# Minibinder variants against a STAS domain-containing protein

The binder covered a mostly helical face of its target, a STAS domain-containing protein, where nonpolar side chains lay among polar and charged ones. The 86-residue minibinder met this face mainly with its second helix, assisted by its first and fourth.

Target sequence: MSLFEINDKGNVIVHGQLDRDTLSKNFWETLSNGERSVLQQNKRCCVDLSDVERADSAGLAWLINAVRDAEQNGVSIVLNKMPEKLKKLAKISNADSFLPVE

Starting binder: NWEVERAVEENVREIERVFRRNPGLSEEERAEVVRAQALMLINQVKREGLLDKEGLRELAREVKREYERRFGVRLRGFVEFVERSL

Predicted structure:
């Protein structure tokens, strides 16, 4: 199972965990050219985090970078079902303003 | 690189601001804040094209060393993670 997938509506579902043991490549760099084209055509992308149980500061930075990389490529990300642990970490790190939570 | 130096200085000031606003953080929480901010810095430098992969590896090593000294935290696995994410 890959870290995430894009469903038939163009939304991203994260299946893996967002911690330093699971993460490697950044979100945008992981996408195929076809997947990038789908997101760019939609201009908006909901990233569903409901399956994420483990997260740390690497996961936080990964999400922030995903949002920023997507913006540079014309895609607005919205984060759905963000784990409470990540919300807390974002707040204490003064980074919550970088996360477009629904 | 002067642009990189400026980005590091701004990142350090942000960490200092966080700690000033949150004086009751545990040692683990402090390390997580520093790691999060340091990774955001690395990603910023990469996104702005200021350094190539070798330069980013060197920056990660220097940031680990300097941030651990300055903030009294341990950033275990930081350089290895940055290398894996390049």
């Amino acid at each position: 199972m890959s870290l995430f997938e894009i469903n038939d509506k163009g939304n991203v579902i994260v299946h893996g965990q967002l911690d330093r043991d699971t993460l490697s490549k950044n979100f945008w760099e992981t996408l195929s050219n076809g997947e990038r084209s789908v997101l760019q055509q939609n201009k908006r992308c909901c990233v569903d985090l409901s399956d994420v149980e483990r997260a740390d500061s690497a996961g936080l930075a990964w999400l922030i970078n995903a949002v920023r990389d997507a913006e540079q490529n014309g895609v607005s990300i919205v984060l759905n079902k963000m784990p409470e642990k990540l919300k807390k970490l974002a707040k204490i790190s003064n980074a919550d303003s970088f996360l477009p939570v629904e | 690189n002067w642009e990189v130096e400026r980005a590091v200085e701004e990142n350090v000031r942000e960490i200092e601001r966080v700690f000033r606003r949150n004086p009751g953080l545990s040692e683990e929480e402090r390390a997580e804040v520093v790691r999060a901010q340091a990774l955001m810095l690395i990603n910023q430098v990469k996104r702005e094209g200021l350094l190539d992969k070798e330069g980013l590896r060197e920056l990660a090593r220097e940031v680990k060393r300097e941030y651990e000294r300055r903030f009294g935290v341990r950033l275990r696995g930081f350089v290895e993670f940055v290398e894996r994410s390049l």

All structures and binding effects described here were computed, and none was measured at the bench. Swaps refer to binder positions, and each candidate was built from and compared with the incumbent, the best design so far.

## 1. N22W, A36H, R47D

When the binder underwent N22W, A36H and R47D, its complex was predicted to form far less readily. Trp22, in a loop, lay against target Lys91 and Ile92. On helix 2, His36 traded target Ser57 for Leu60 and Ser93, while Asp47 paired with target Arg68 but gave up Asn65, Asp69 and Gln72. No single swap could be blamed.

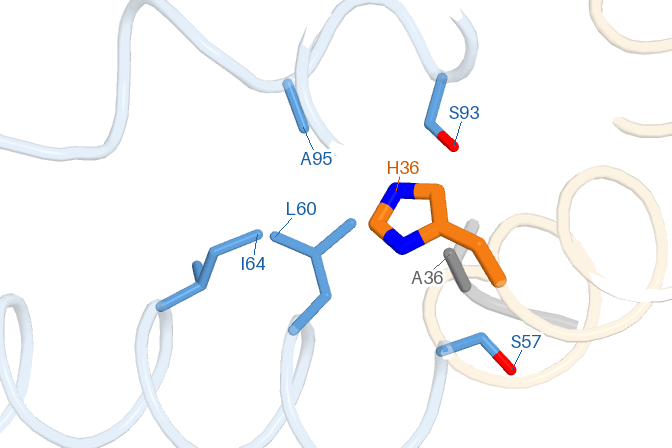
A36H beside target Ser57, Leu60 and Ser93, with the old side chain gray, the new one orange and target residues blue. The close-ups each come from a single predicted structure, whose polar contacts are dashed; the text goes by what most predictions agree on, which may be fewer bonds.

## 2. E29D, R76K, S85N

Per the model, E29D, R76K and S85N together probably lowered affinity sharply. Asp29 kept the salt bridge to target Lys88, loop residue 76 still only grazed target Arg20, and Asn85 on helix 4 gained a hydrogen bond to the backbone of target Ser24. These contacts did not explain the drop.

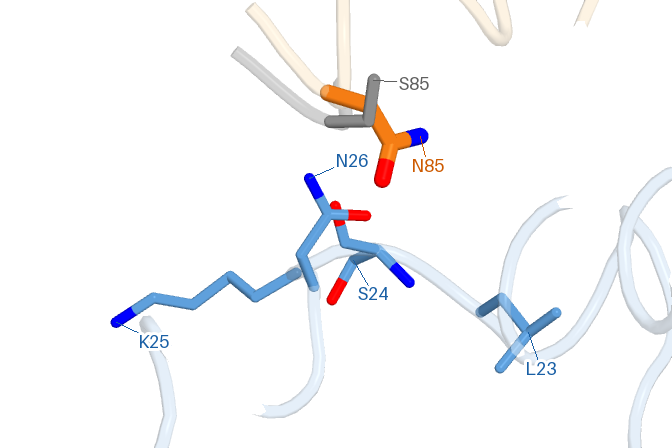
S85N with target Leu23, Ser24, Lys25 and Asn26.

## 3. E29Q

Once E29Q was in the sequence, predicted affinity was lower. The neutral amide on helix 2 lost the salt bridge to target Lys88, and binder Val33 came away from target Ile92. Whether either loss caused the decline was unclear.

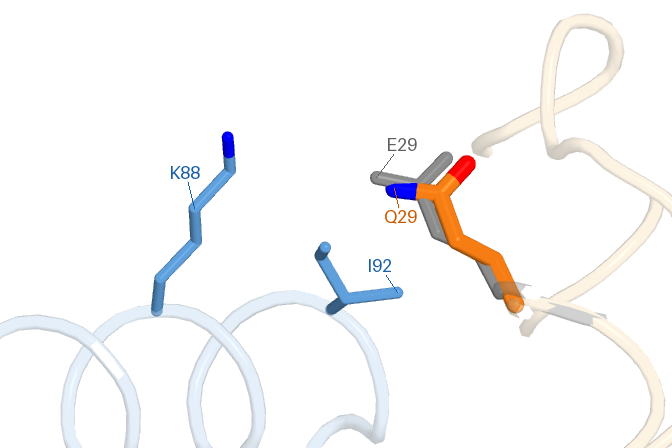
E29Q near target Lys88 and Ile92.

## 4. R35K, R47F, R84E

The combination of R35K, R47F and R84E was modelled as a strongly affinity-reducing change. Lys35 left a positive charge beside target Arg20. Phe47 touched only target Gln72, losing the bonds to Asn65 and Asp69, and Glu84 lost the hydrogen bond to the target's Arg20 backbone. The missing polar bonds may have outweighed those gained elsewhere.

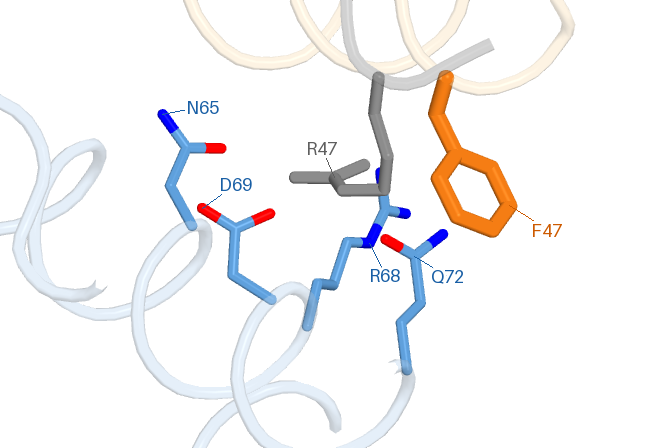
R47F among target Asn65, Arg68, Asp69 and Gln72.

## 5. E14V, L39G, R84K

With E14V, L39G and R84K in place, the binder was predicted to fall far short of the incumbent. Previously, Glu14 had bonded to target Asn94, Leu39 had covered target Ala58 and Ala61, and Arg84 had bonded to target Arg20. The candidate could not be placed reliably, so its contacts were unknown. Glycine may have both removed packing and loosened helix 2.

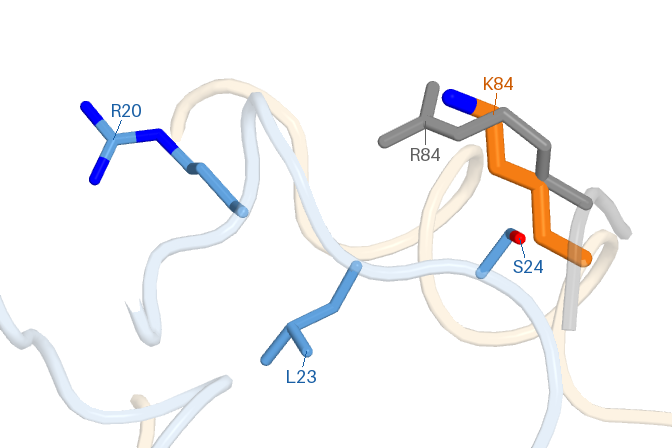
R84K with target Arg20, Leu23 and Ser24.

## 6. Q37N

After Q37N, the complex was expected to form much less readily. Gln37 on helix 2 had hydrogen-bonded to the backbone of target Ser93, which Asn37 scarcely reached, and binder Glu32 lost its packing against target Ser57. Asparagine offers the same amide on a shorter stem, so reach was the likely problem.

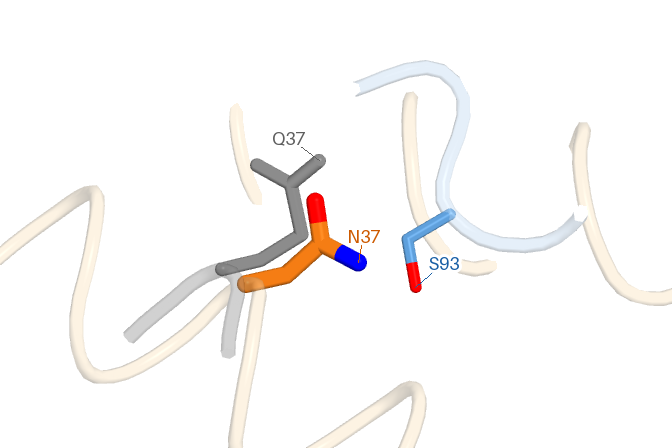
Q37N beside target Ser93.

## 7. A36L

According to the model, A36L probably boosted affinity. Ala36 had rested on target Ser57, whereas Leu36 reached target Leu60 and Ala61, and binder Glu32 gained contact with target Leu89. The larger nonpolar side chain plausibly filled space that alanine had left open. This candidate replaced the starting design as the incumbent.

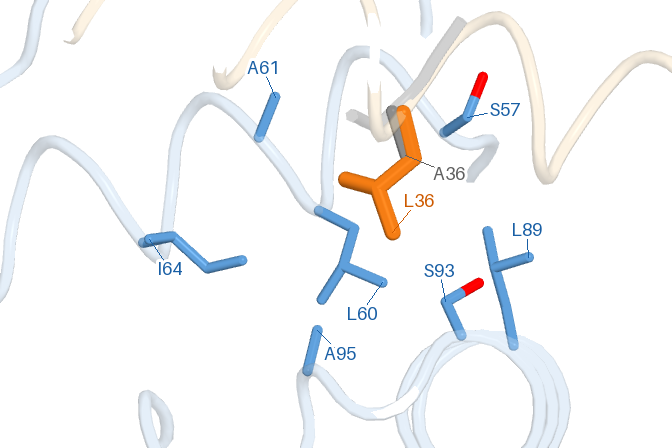
A36L amid target Ser57, Leu60, Ala61 and Leu89.

## 8. V18T, M40Y, F81W

Once V18T, M40Y and F81W were added, computed affinity was far lower. Thr18 on helix 1 kept target Ile92 but lost Ser93, Tyr40 met target Ile64 instead of Phe98, and Trp81 retained phenylalanine's partners. Binder Gln37 lost its bond to target Ser93, and binder Arg47 its bonds to target Asp69 and Gln72, suggesting that added bulk had shifted helix 2.

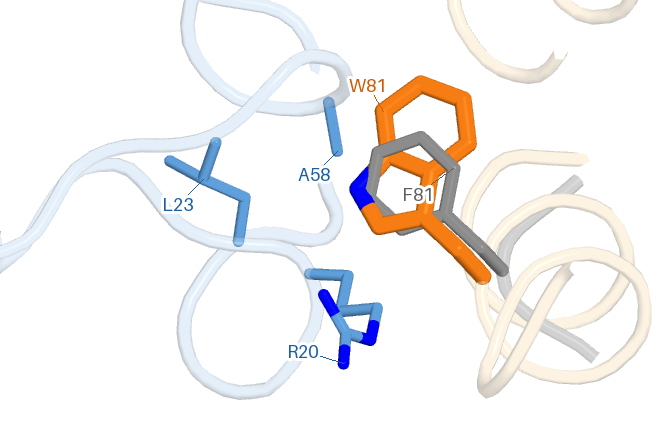
F81W with target Arg20, Leu23 and Ala58.

## 9. E32N

For the modelled complex, E32N was an affinity-reducing change. Glu32 on helix 2 had formed a salt bridge with target Arg20 and hydrogen-bonded to the backbone and side chain of target Ser57. Shorter and uncharged, Asn32 kept only target Leu89. Those bonds apparently mattered more than any repulsion from target Asp56.

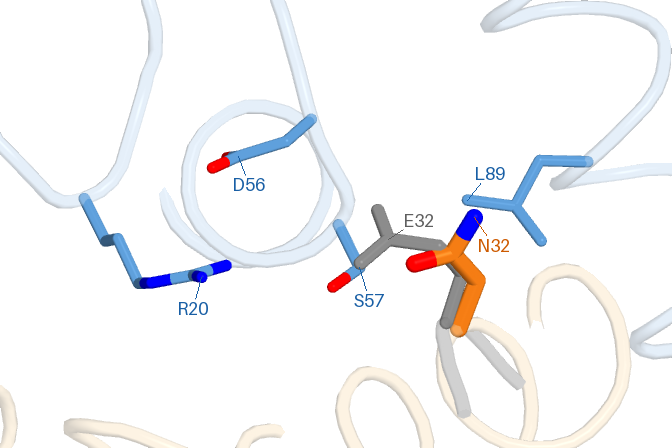
E32N among target Arg20, Asp56, Ser57 and Leu89.

## 10. E29D

With E29D in place, the binder appeared to match the incumbent in predicted affinity. The shorter acid lost the salt bridge to target Lys88 and found no lasting partner, so that bridge seemed dispensable in the Leu36 design. The swap was not kept.

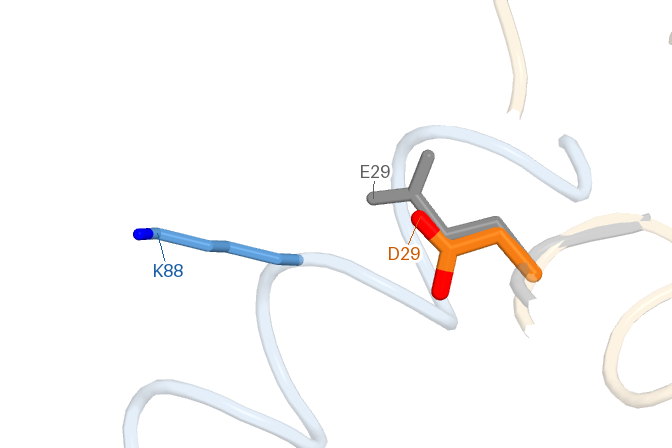
E29D near target Lys88.

## 11. R21E

When the binder underwent R21E, its complex was predicted to form about as readily as before. Either side chain on helix 1 merely brushed target Asn94, which probably explained why reversing the charge mattered little. Arg21 stayed.

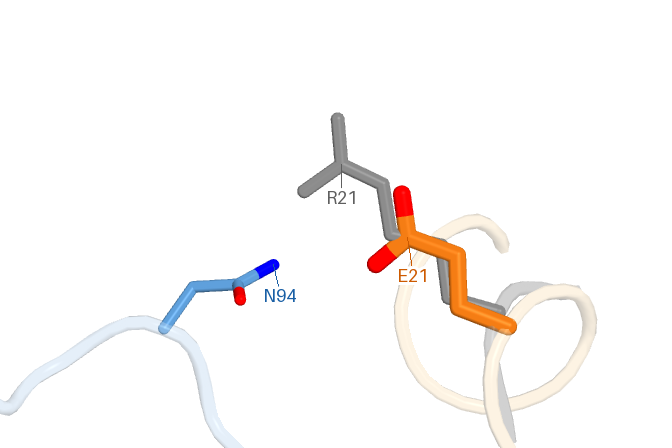
R21E near target Asn94.

## 12. E29R

Per the model, E29R probably left affinity about unchanged. Arg29 gave up the bridge to target Lys88 and only skimmed target Ile92. Tolerance of the opposite charge suggested that the lost bridge alone was a poor explanation for E29Q, although that swap was tested with Ala36. The incumbent stood.

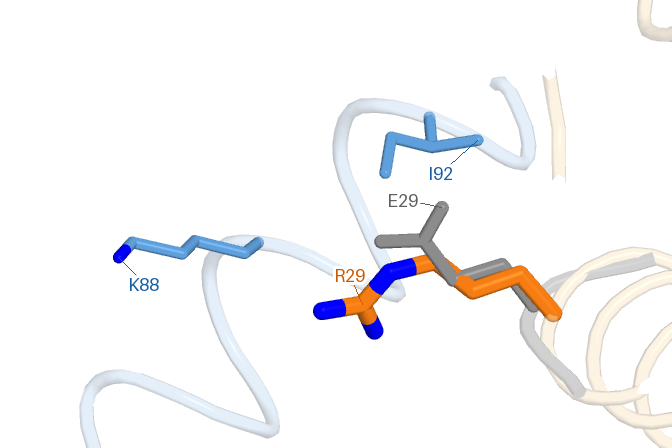
E29R with target Lys88 and Ile92.

## 13. R21V, L36V, Q37F

Once R21V, L36V and Q37F were in the sequence, expected affinity was much lower. Val21 had no stable partner, and Val36 touched target Ser57, Leu60 and Leu89 but no longer Ala61. Phe37 lay against target Ser93 but lacked a polar group to bond with its backbone. Either helix 2 swap could have contributed.

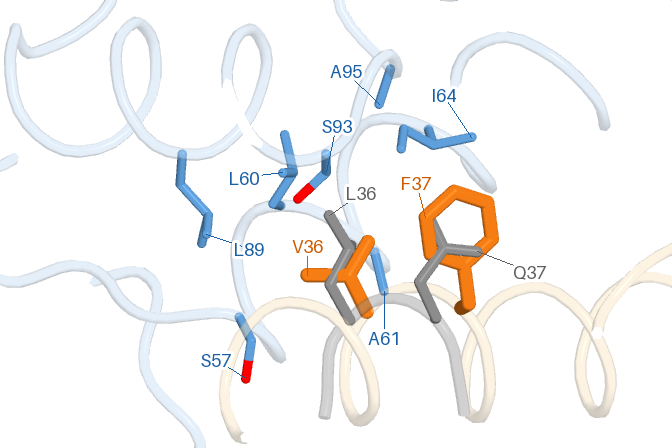
L36V and Q37F amid target Ser57, Leu60, Ala61, Leu89 and Ser93.

## 14. E32Y, K46N, R47L

Together, E32Y, K46N and R47L were computed to be a strongly affinity-reducing change. No dependable arrangement of the complex emerged. The swaps removed the charges behind salt bridges to target Arg20, Glu29 and Asp69, respectively, which may have unmoored both ends of helix 2.

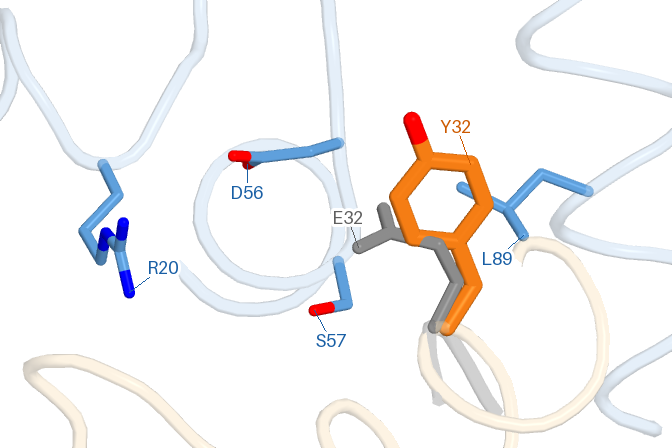
E32Y with target Arg20, Asp56, Ser57 and Leu89.

## 15. F19L, Q37Y, F81V

With F19L, Q37Y and F81V in place, the binder was predicted to outbind the incumbent. Position 19 made no lasting target contact before or after. Tyr37 preserved the backbone hydrogen bond to target Ser93 and added packing there, while Val81 kept target Arg20 but released Leu23 and Ala58. Binder Asn22 also gained a bond to the backbone of target Ile92. Tyrosine's ring and hydroxyl may have suited the site, but no swap was tested alone. All three were carried forward.

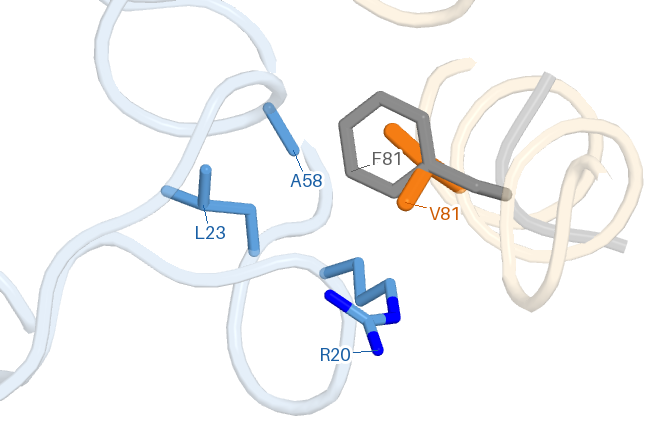
F81V beside target Arg20, Leu23 and Ala58.

## 16. L25F, E28K, E32R

After L25F, E28K and E32R, the complex was expected to form far less readily. Loop residue Leu25 had leaned on target Ile92, Glu28 had lacked a regular partner, and Glu32 had bonded to target Ser57. The new placement was too uncertain to read, though Arg32 might have disrupted those bonds and repelled target Arg20.

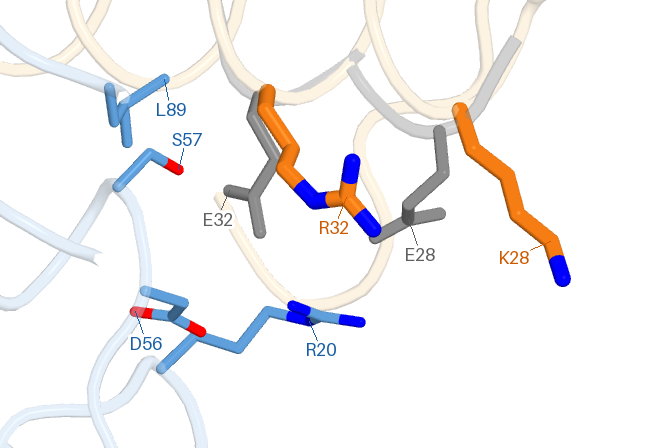
E32R and E28K laid onto the incumbent's pose, with target Arg20, Asp56, Ser57 and Leu89.

## What the predictions favored

Candidate 15 was the best design overall. It carried F19L, A36L, Q37Y and F81V, and was predicted to bind far better than the start, with a confidently modelled interface.

Final binder: NWEVERAVEENVREIERVLRRNPGLSEEERAEVVRLYALMLINQVKREGLLDKEGLRELAREVKREYERRFGVRLRGFVEVVERSL

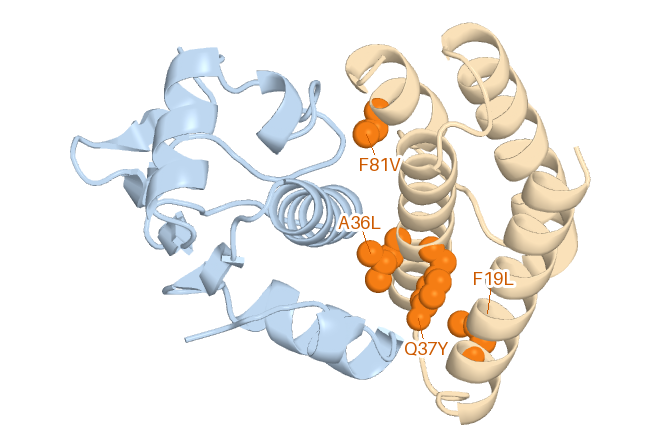
The final complex, with the target pale blue, the binder pale orange and side chains that differ from the start as orange spheres.

The predictions favored a nonpolar middle on binder helix 2, with Leu36, Leu39 and Met40 covering target Ala58, Leu60, Ala61, Ile64 and Phe98. Single swaps supported leucine over alanine at 36, glutamate at 32 to bond with target Ser57, and a hydrogen-bond donor at 37 long enough to reach the target's Ser93 backbone. Glutamine and tyrosine both had that reach.

Binder Lys46 and Arg47, facing target Glu29 and Asp69, and binder Arg84, bonded to the target's Arg20 backbone, seemed worth keeping, though that evidence came from combined swaps. Binder positions 21 and 29 tolerated charge reversal in the Leu36 design. The predictions argued against shortening 32 or 37 to asparagine and, less certainly, against glycine at 39, extra bulk at 40 or losing the positive charge at 47.